# Side-chain swaps in a nanobody against a RelE family toxin

The target is a type II toxin-antitoxin system RelE family toxin from Roseobacteraceae.

Target sequence: MKFEILFRSAAMKQFQALSKTDQRLVAAKIDKLGEDASPAGSKKLKGHDSLWRIRSGSLRVVYLQPDSEGRIFILKIGNRGRIYRNL

Starting nanobody, numbered sequentially along the chain: QVQLVESGGGLVRTGGSLRLSCAASGSTLGIFNTKWYRQAPGLQREWIATIRLSGSTSYASSVEGRFTGSRENEETVYLYLNNLEPEDTAVYYCEVKDYYSGRRYWGQGTQVTVSS

Predicted starting complex, target first:
């Protein structure tokens, strides 16, 4: 993998709360970030320097672009309406 | 602290099958991006399989088509060993990466012995 994927504790709790089907689908999207930090369908979040999101159905994954050590931090996972609160 | 336990090894005849497991304890989040290695006596540790967060897999050519990895959940990964040959005799190890810290963990290994 090109980038190392790490989770903040909130994102991991949110991941664990997903159904097993959603976990598998979300995980497939997150695994692709390890190869490409800006995959097709990704979007930079306005007002934030390094925050991006990818989609998996109705779910969104908010993450940081890679740091100088090649690490991508997953910050939040959730539905569109709630995930952008407190960013 | 994450602790890993490999299990499921044993003595089996040529052509036999085993299911190895790699289980994390002390954390429900410890089993992601699992790699399997093996080490035969007198040889260096050899990578044989990778099981990713999504459950997607990659294999070394020496085992592709015979070994199948799967992720059961966040705590447990399996490696199915089929059509075993004497050359597969080794101690099998899993390596996991903690997604919080990026720290890598290894278990004690499980012995697989394949008799003719």
């Amino acid at each position: 993998m090109k980038f190392e994927i790490l989770f903040r504790s909130a994102a991991m709790k949110q991941f664990q709360a997903l159904s097993k089907t959603d976990q598998r689908l979300v995980a497939a999207k997150i695994d692709k970030l390890g190869e490409d930090a800006s995959p097709a369908g990704s979007k930079k979040l306005k007002g934030h320097d390094s925050l991006w999101r990818i989609r998996s159905g109705s779910l969104r994954v908010v993450y940081l672009q890679p740091d100088s050590e090649g690490r991508i931090f997953i910050l939040k996972i959730g539905n569109r309406g709630r995930i952008y609160r407190n960013l | 602290q994450v602790q890993l336990v490999e299990s499921g090894g044993g003595l089996v005849r040529t052509g036999g099958s085993l299911r190895l497991s790699c289980a994390a304890s002390g954390s429900t989040l410890g089993i992601f991006n699992t790699k399997w290695y093996r080490q035969a006596p007198g040889l260096q540790r050899e990578w044989i399989a990778t099981i990713r967060l999504s459950g997607s897999t990659s294999y070394a050519s020496s085992v592709e088509g015979r070994f199948t990895g799967s992720r059961e959940n966040e705590e447990t990964v399996y490696l199915y060993l089929n059509n075993l040959e004497p050359e597969d005799t080794a101690v099998y190890y899993c390596e996991v990466k903690d997604y919080y810290s990026g720290r890598r963990y290894w278990g004690q290994g499980t012995q697989v012995t394949v008799s003719s």

All structures and binding outcomes here are computed predictions, not measurements.

## L53→F

Does predicted binding go down after L53→F? No, it stays level, and the starting design remains the parent. In CDR2, leucine packs against the target's F7, F15 and A27. Phenylalanine keeps only F15, and neighbouring S54 loses its backbone hydrogen bond to target D31. The larger hydrophobic surface may offset those losses.

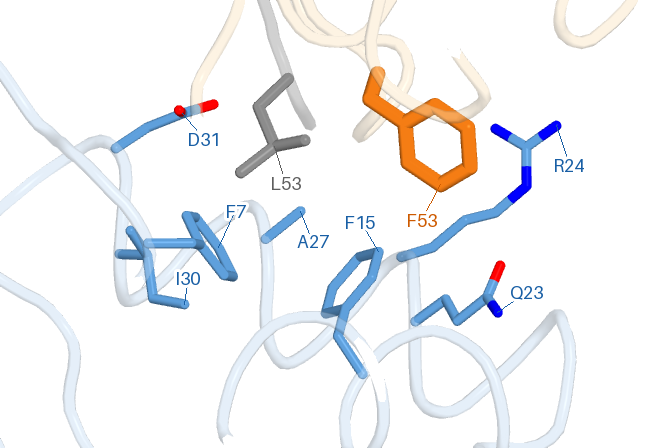
L53→F near target F7, F15 and A27, with the old side chain gray, the new one orange and target residues blue. Dashes in these pictures mark polar contacts in a single prediction; only those that persist from model to model count as bonds in the text.

## D98→S

Compared with the parent, does D98→S improve predicted binding? Yes, greatly, and the swap is carried forward. Either side chain at this CDR3 position only grazes target L6, and the binder's L29 loses its contact with target M12. The contacts do not explain the gain, though removing a negative charge might help the loop settle.

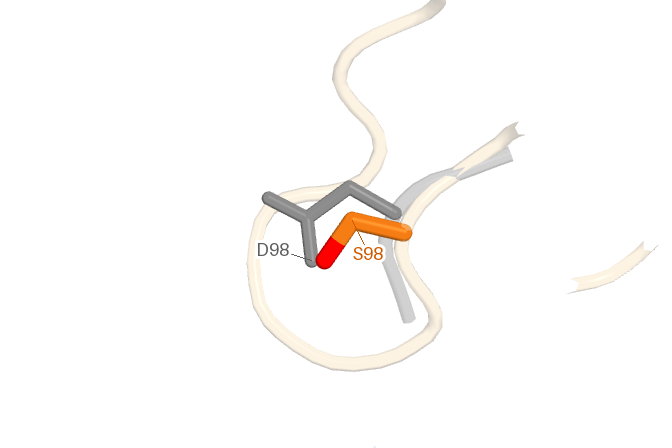
D98→S, with no target residue close enough to draw.

## L53→H

Does L53→H compromise recognition of the target? Yes, predicted recognition suffers badly, so the parent stands. Leucine now lies against target F7, F15, A27 and I30, whereas the histidine variant cannot be placed reliably. Since phenylalanine was tolerated, histidine's polarity is a likelier problem than its ring.

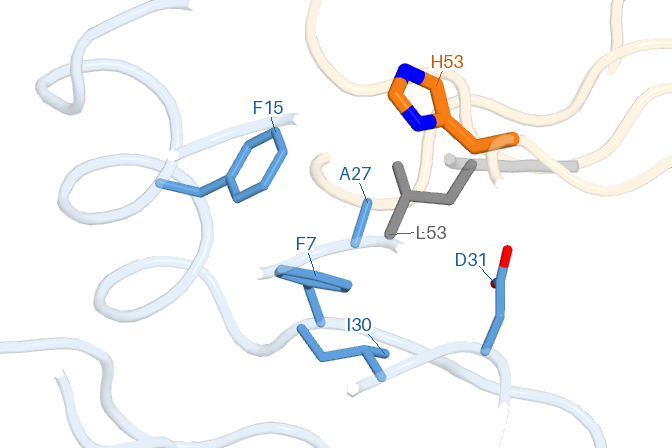
L53→H near target F7, F15, A27 and I30.

## L53→P

Does the L53→P variant gain or lose affinity? It is predicted to lose a great deal and is dropped. Leucine's packing on the same hydrophobic patch gives way to an uncertain binding mode. Proline has less reach and constrains the backbone, and either could spoil the fit of CDR2.

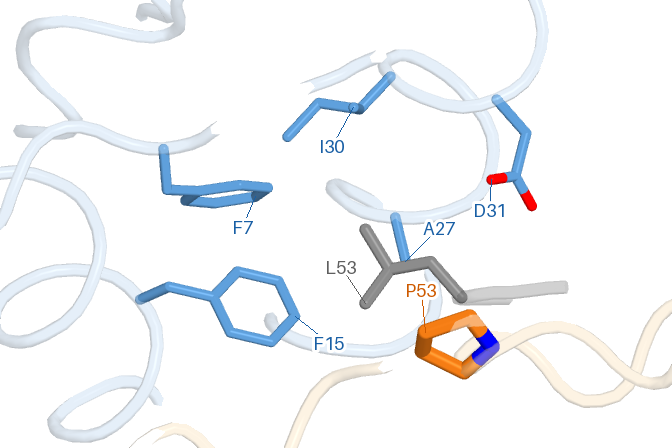
L53→P laid onto the parent's pose, near target F7, F15, A27 and I30.

## Y100→F

Does binding fall with Y100→F? No, the prediction is about the same, and the parent keeps tyrosine. This CDR3 residue rests on target R8, S9 and M12, while phenylalanine retains S9 and M12. The hydroxyl and the R8 contact both appear dispensable.

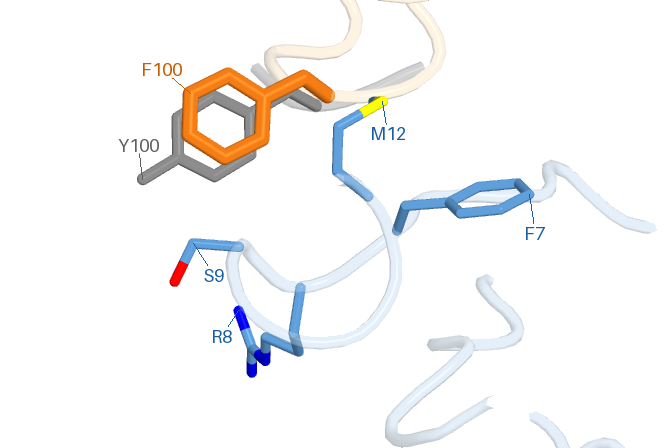
Y100→F near target R8, S9 and M12.

## R52→G + S54→G

Is R52→G + S54→G an improvement on the parent? No, computed binding declines, and neither swap is kept. In CDR2, R52 lies against target M1 and D31, which glycine only brushes. G54 preserves the backbone hydrogen bond to D31 but loses serine's side-chain bond and its packing on target A27 and A28.

The binder's L53, G55 and S56 gain hydrogen bonds to D31, while L53 leaves target I30 and Y100 leaves target R8. Lost packing or a floppier loop may outweigh the new bonds, but neither swap can be blamed alone.

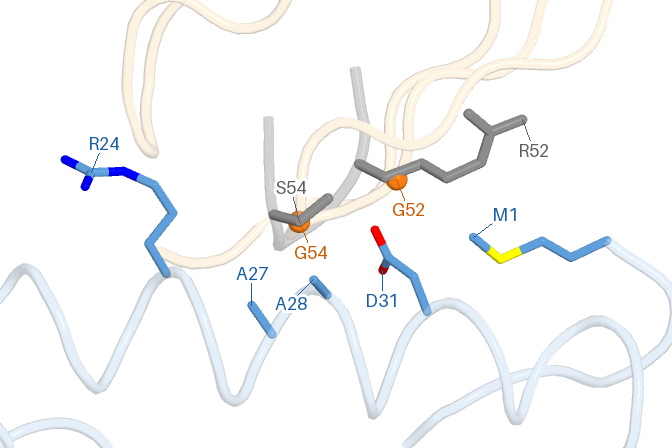
R52→G + S54→G near target M1, A27, A28 and D31.

## Y100→R + S101→T

Does Y100→R + S101→T weaken recognition? No, modelled recognition improves, and the pair enters the parent. Of tyrosine's target contacts, arginine keeps only M12, while threonine, like serine, skims target L6.

The binder also shifts. In CDR1, L29 gains target M12 and Q16, and F32 gains target F7. In CDR2, L53 leaves target F7 and I30, and S54 leaves target A27. This new seating may account for the gain, which belongs to the pair as a whole.

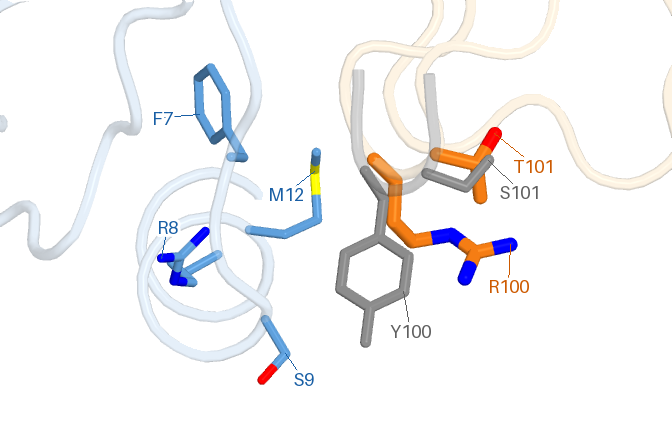
Y100→R + S101→T near target R8, S9 and M12.

## K97→L + G102→K

Is affinity gained or lost with K97→L + G102→K? Much is lost in the prediction, and the parent is unchanged. In CDR3, K97 packs against target E4 and forms a salt bridge with it, while G102 lightly touches target E4 and L6. The variant has no dependable placement. It removes the bridging lysine and replaces a flexible glycine with a long charged residue, so either swap could be responsible.

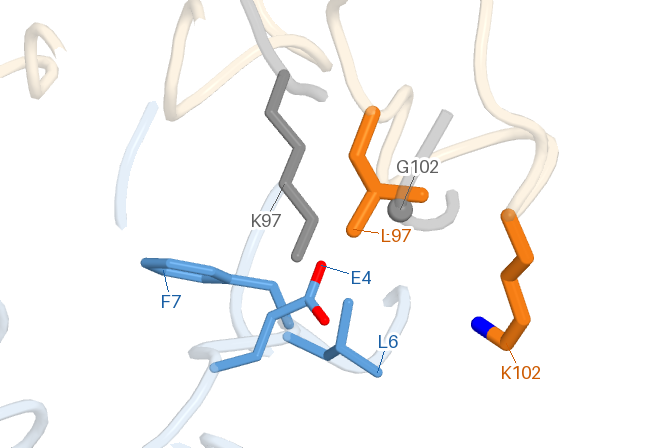
K97→L + G102→K near target E4 and L6.

## K97→S

Does K97→S lower predicted binding? No, it holds level, and the parent retains lysine. Serine gives up the salt bridge to target E4 and finds no lasting contact. The binder shifts, bringing I31 of CDR1 onto target F7, M12 and F15, while L29 leaves M12 and Q16 and F32 leaves F7.

The salt bridge therefore seems replaceable. Its loss alone is unlikely to explain the previous trial, where leucine itself or G102→K may be the trouble.

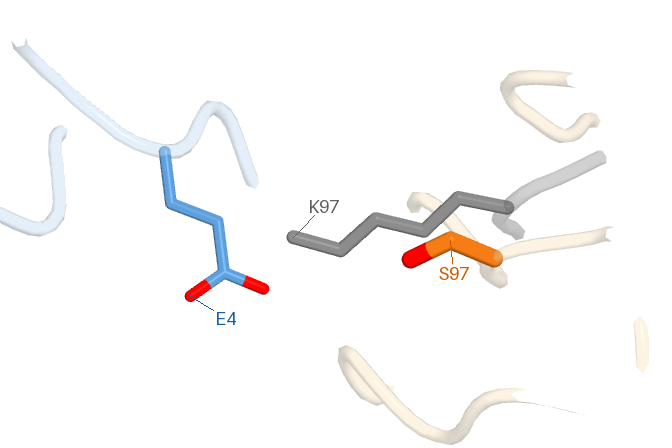
K97→S near target E4.

## L29→T + R52→E

Does L29→T + R52→E do better than the parent? No, predicted binding declines, and the pair is set aside. L29 packs on target M12 and Q16, but threonine holds no steady contact. R52 only grazes target D31, whereas glutamate presses against it, putting negative charges together.

As the binder moves, I31 gains target F7, M12 and F15, F32 loses target F7 and F15, and N33 loses its hydrogen bond to D31. Repulsion and lost hydrophobic packing are both plausible causes, and this trial cannot separate them.

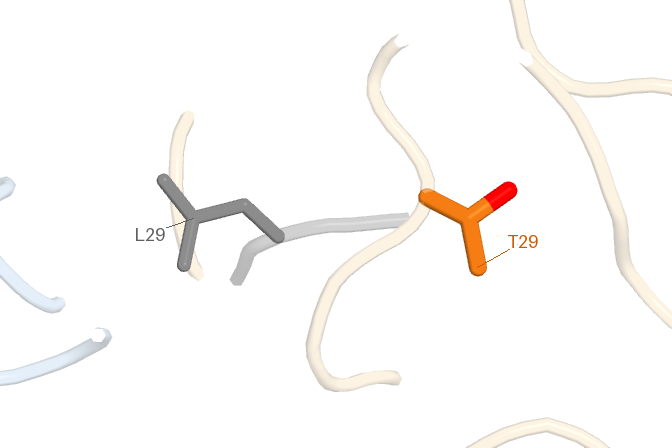
L29→T, with the old binder laid onto the new pose and no target residue close enough to draw.

## T101→M

Does T101→M impair recognition? Yes, severely in the prediction, so threonine stays. Both side chains make only glancing contact with target L6, but the binder changes position. L53 regains target F7, and S54 regains target A27 and its backbone bond to D31. Meanwhile L29 loses target M12, and F32 loses target F7 and F15. The long side chain may act indirectly through the shape of CDR3, though the contacts hardly explain so large a drop.

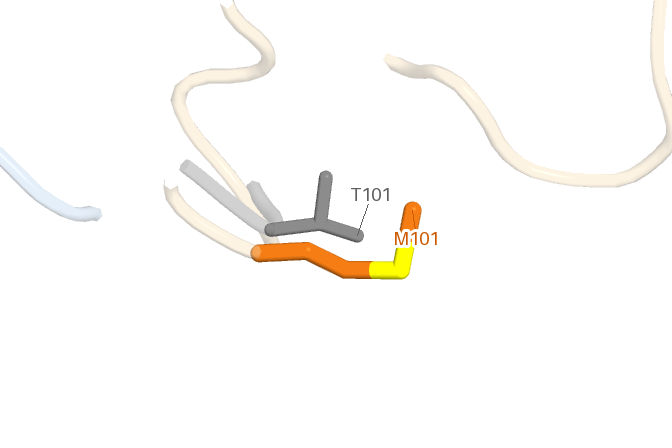
T101→M, with no target residue close enough to draw.

## S54→L

Does S54→L gain or lose affinity relative to the parent? The computed loss is large, and the swap is discarded. Serine here just brushes target R24 and A28, and with leucine no reliable complex emerges. There may be too little room beside the target's helix for a bulky side chain.

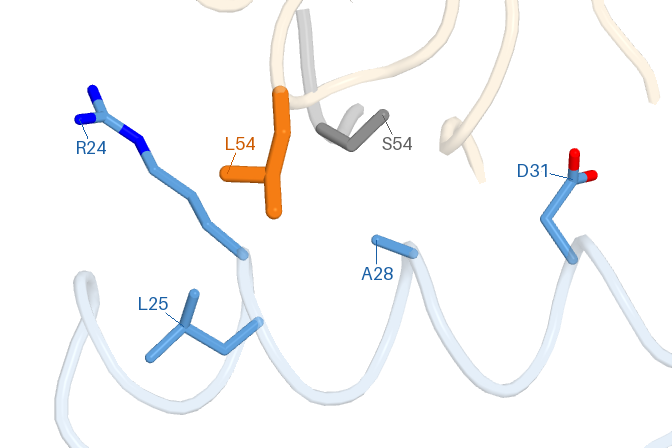
S54→L near target R24, A28 and D31.

## N33→R

Does binding go down after N33→R? No, it is predicted to go up, and this variant becomes the parent. The CDR1 asparagine hydrogen-bonds to target D31, yet arginine has no stable partner. The binder shifts so that I31 meets target F7, M12 and F15, while L29 leaves M12 and Q16 and F32 leaves F7.

Similar rearrangements accompanied level and poorer outcomes earlier, so the shift alone is no explanation. Longer-range attraction to acidic D31 is possible, but no salt bridge appears.

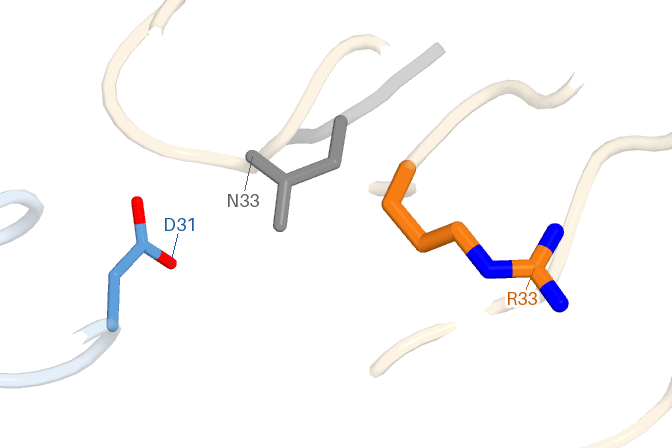
N33→R near target D31.

## R100→V

Against this parent, does R100→V improve binding? Yes, predicted binding improves, and valine is carried forward. Arginine packs on target M12, and valine on both S9 and M12. Elsewhere R52 gains target M1, L53 regains target I30, and framework E74 forms a hydrogen bond to target Q16, although I31 loses target F7, M12 and Q16. Position 100 accepts varied side chains, but a compact hydrophobic one may let the rest of the interface sit better.

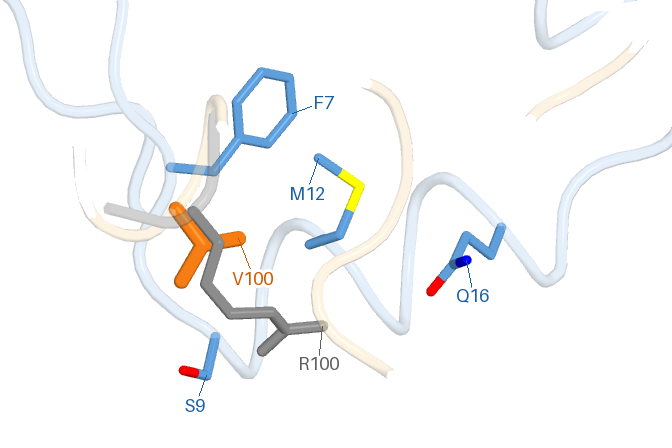
R100→V near target S9 and M12.

## L53→I

Does L53→I compromise recognition? Yes, modelled recognition falls sharply, and leucine stays. Isoleucine still packs on target F7, F15 and A27 but misses I30. That contact alone hardly explains the drop, since an earlier parent improved while losing it. Branching next to the backbone may fit poorly here, whereas leucine and the tolerated phenylalanine both branch farther out.

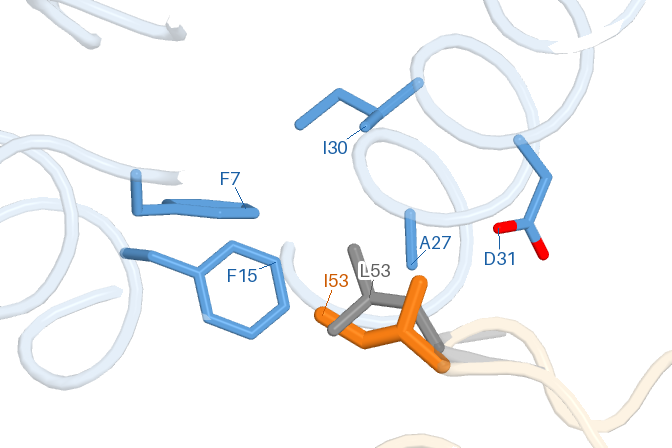
L53→I near target F7, F15, A27 and I30.

## Y99→S

Does the Y99→S variant gain or lose affinity? It is expected to lose heavily, so the parent stands. In CDR3, Y99 packs against target I5 and F7 and makes a backbone-to-backbone hydrogen bond with F7. The serine variant has no convincing placement. Serine could in principle make the same bond, which suggests that the ring's packing holds the backbone in position.

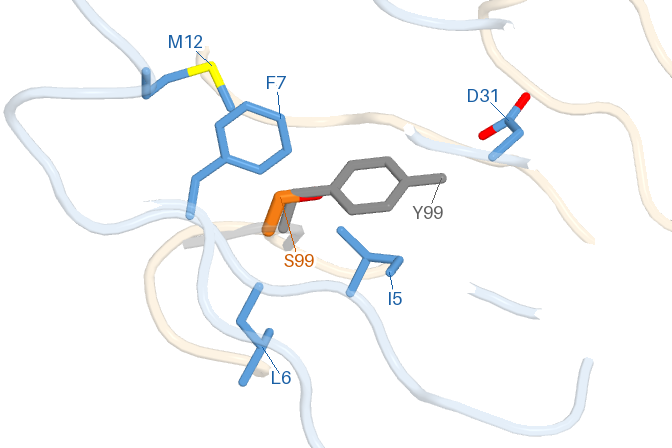
Y99→S near target I5 and F7.

## I31→V

Does predicted binding drop with I31→V? No, it stays about level, and the parent is retained. Isoleucine packs on target F15, while the shorter valine only skims target M12 and F15. Close packing from this CDR1 position seems to add little.

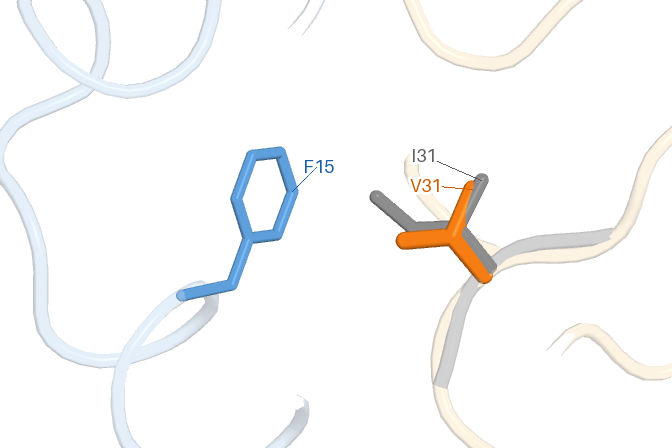
I31→V near target F15.

## What this target wants from a binder

The best design carries N33→R + D98→S + Y100→V + S101→T. Its interface is modelled with confidence, and its predicted binding is far better than that of the start.

Final sequence: QVQLVESGGGLVRTGGSLRLSCAASGSTLGIFRTKWYRQAPGLQREWIATIRLSGSTSYASSVEGRFTGSRENEETVYLYLNNLEPEDTAVYYCEVKSYVTGRRYWGQGTQVTVSS

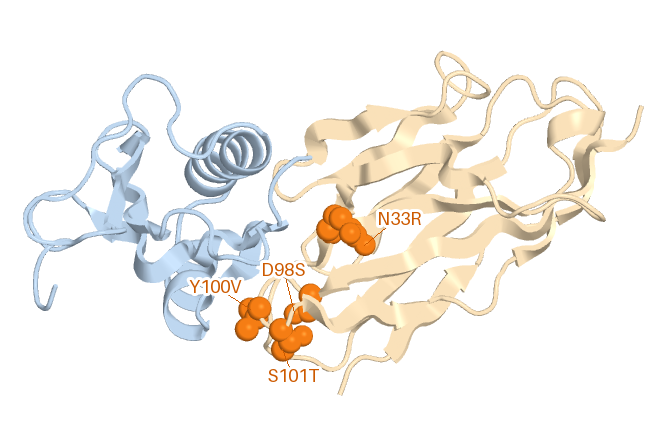
The final complex, with the target pale blue, the binder pale orange and side chains that differ from the start shown as orange spheres.

The predictions favor leucine at binder position 53, against the hydrophobic patch of target F7, F15, A27 and I30, and tyrosine at 99, covering target I5 and F7 while bonding to the F7 backbone. They favor a small serine at 54, which hydrogen-bonds to target D31, and a compact valine at 100, against target S9 and M12. R52 adds packing on target M1 and D31, and E74 bonds to target Q16. The K97 salt bridge to target E4 and the close packing of I31 appear less essential.

Serine at 98 and arginine at 33 are also favored, although their direct contacts do not show why. The predictions argue against histidine, proline or isoleucine at 53, leucine at 54, serine at 99 and methionine at 101. Paired swaps give weaker warnings against glycines at 52 and 54, an acidic residue facing target D31, and lysine at 102.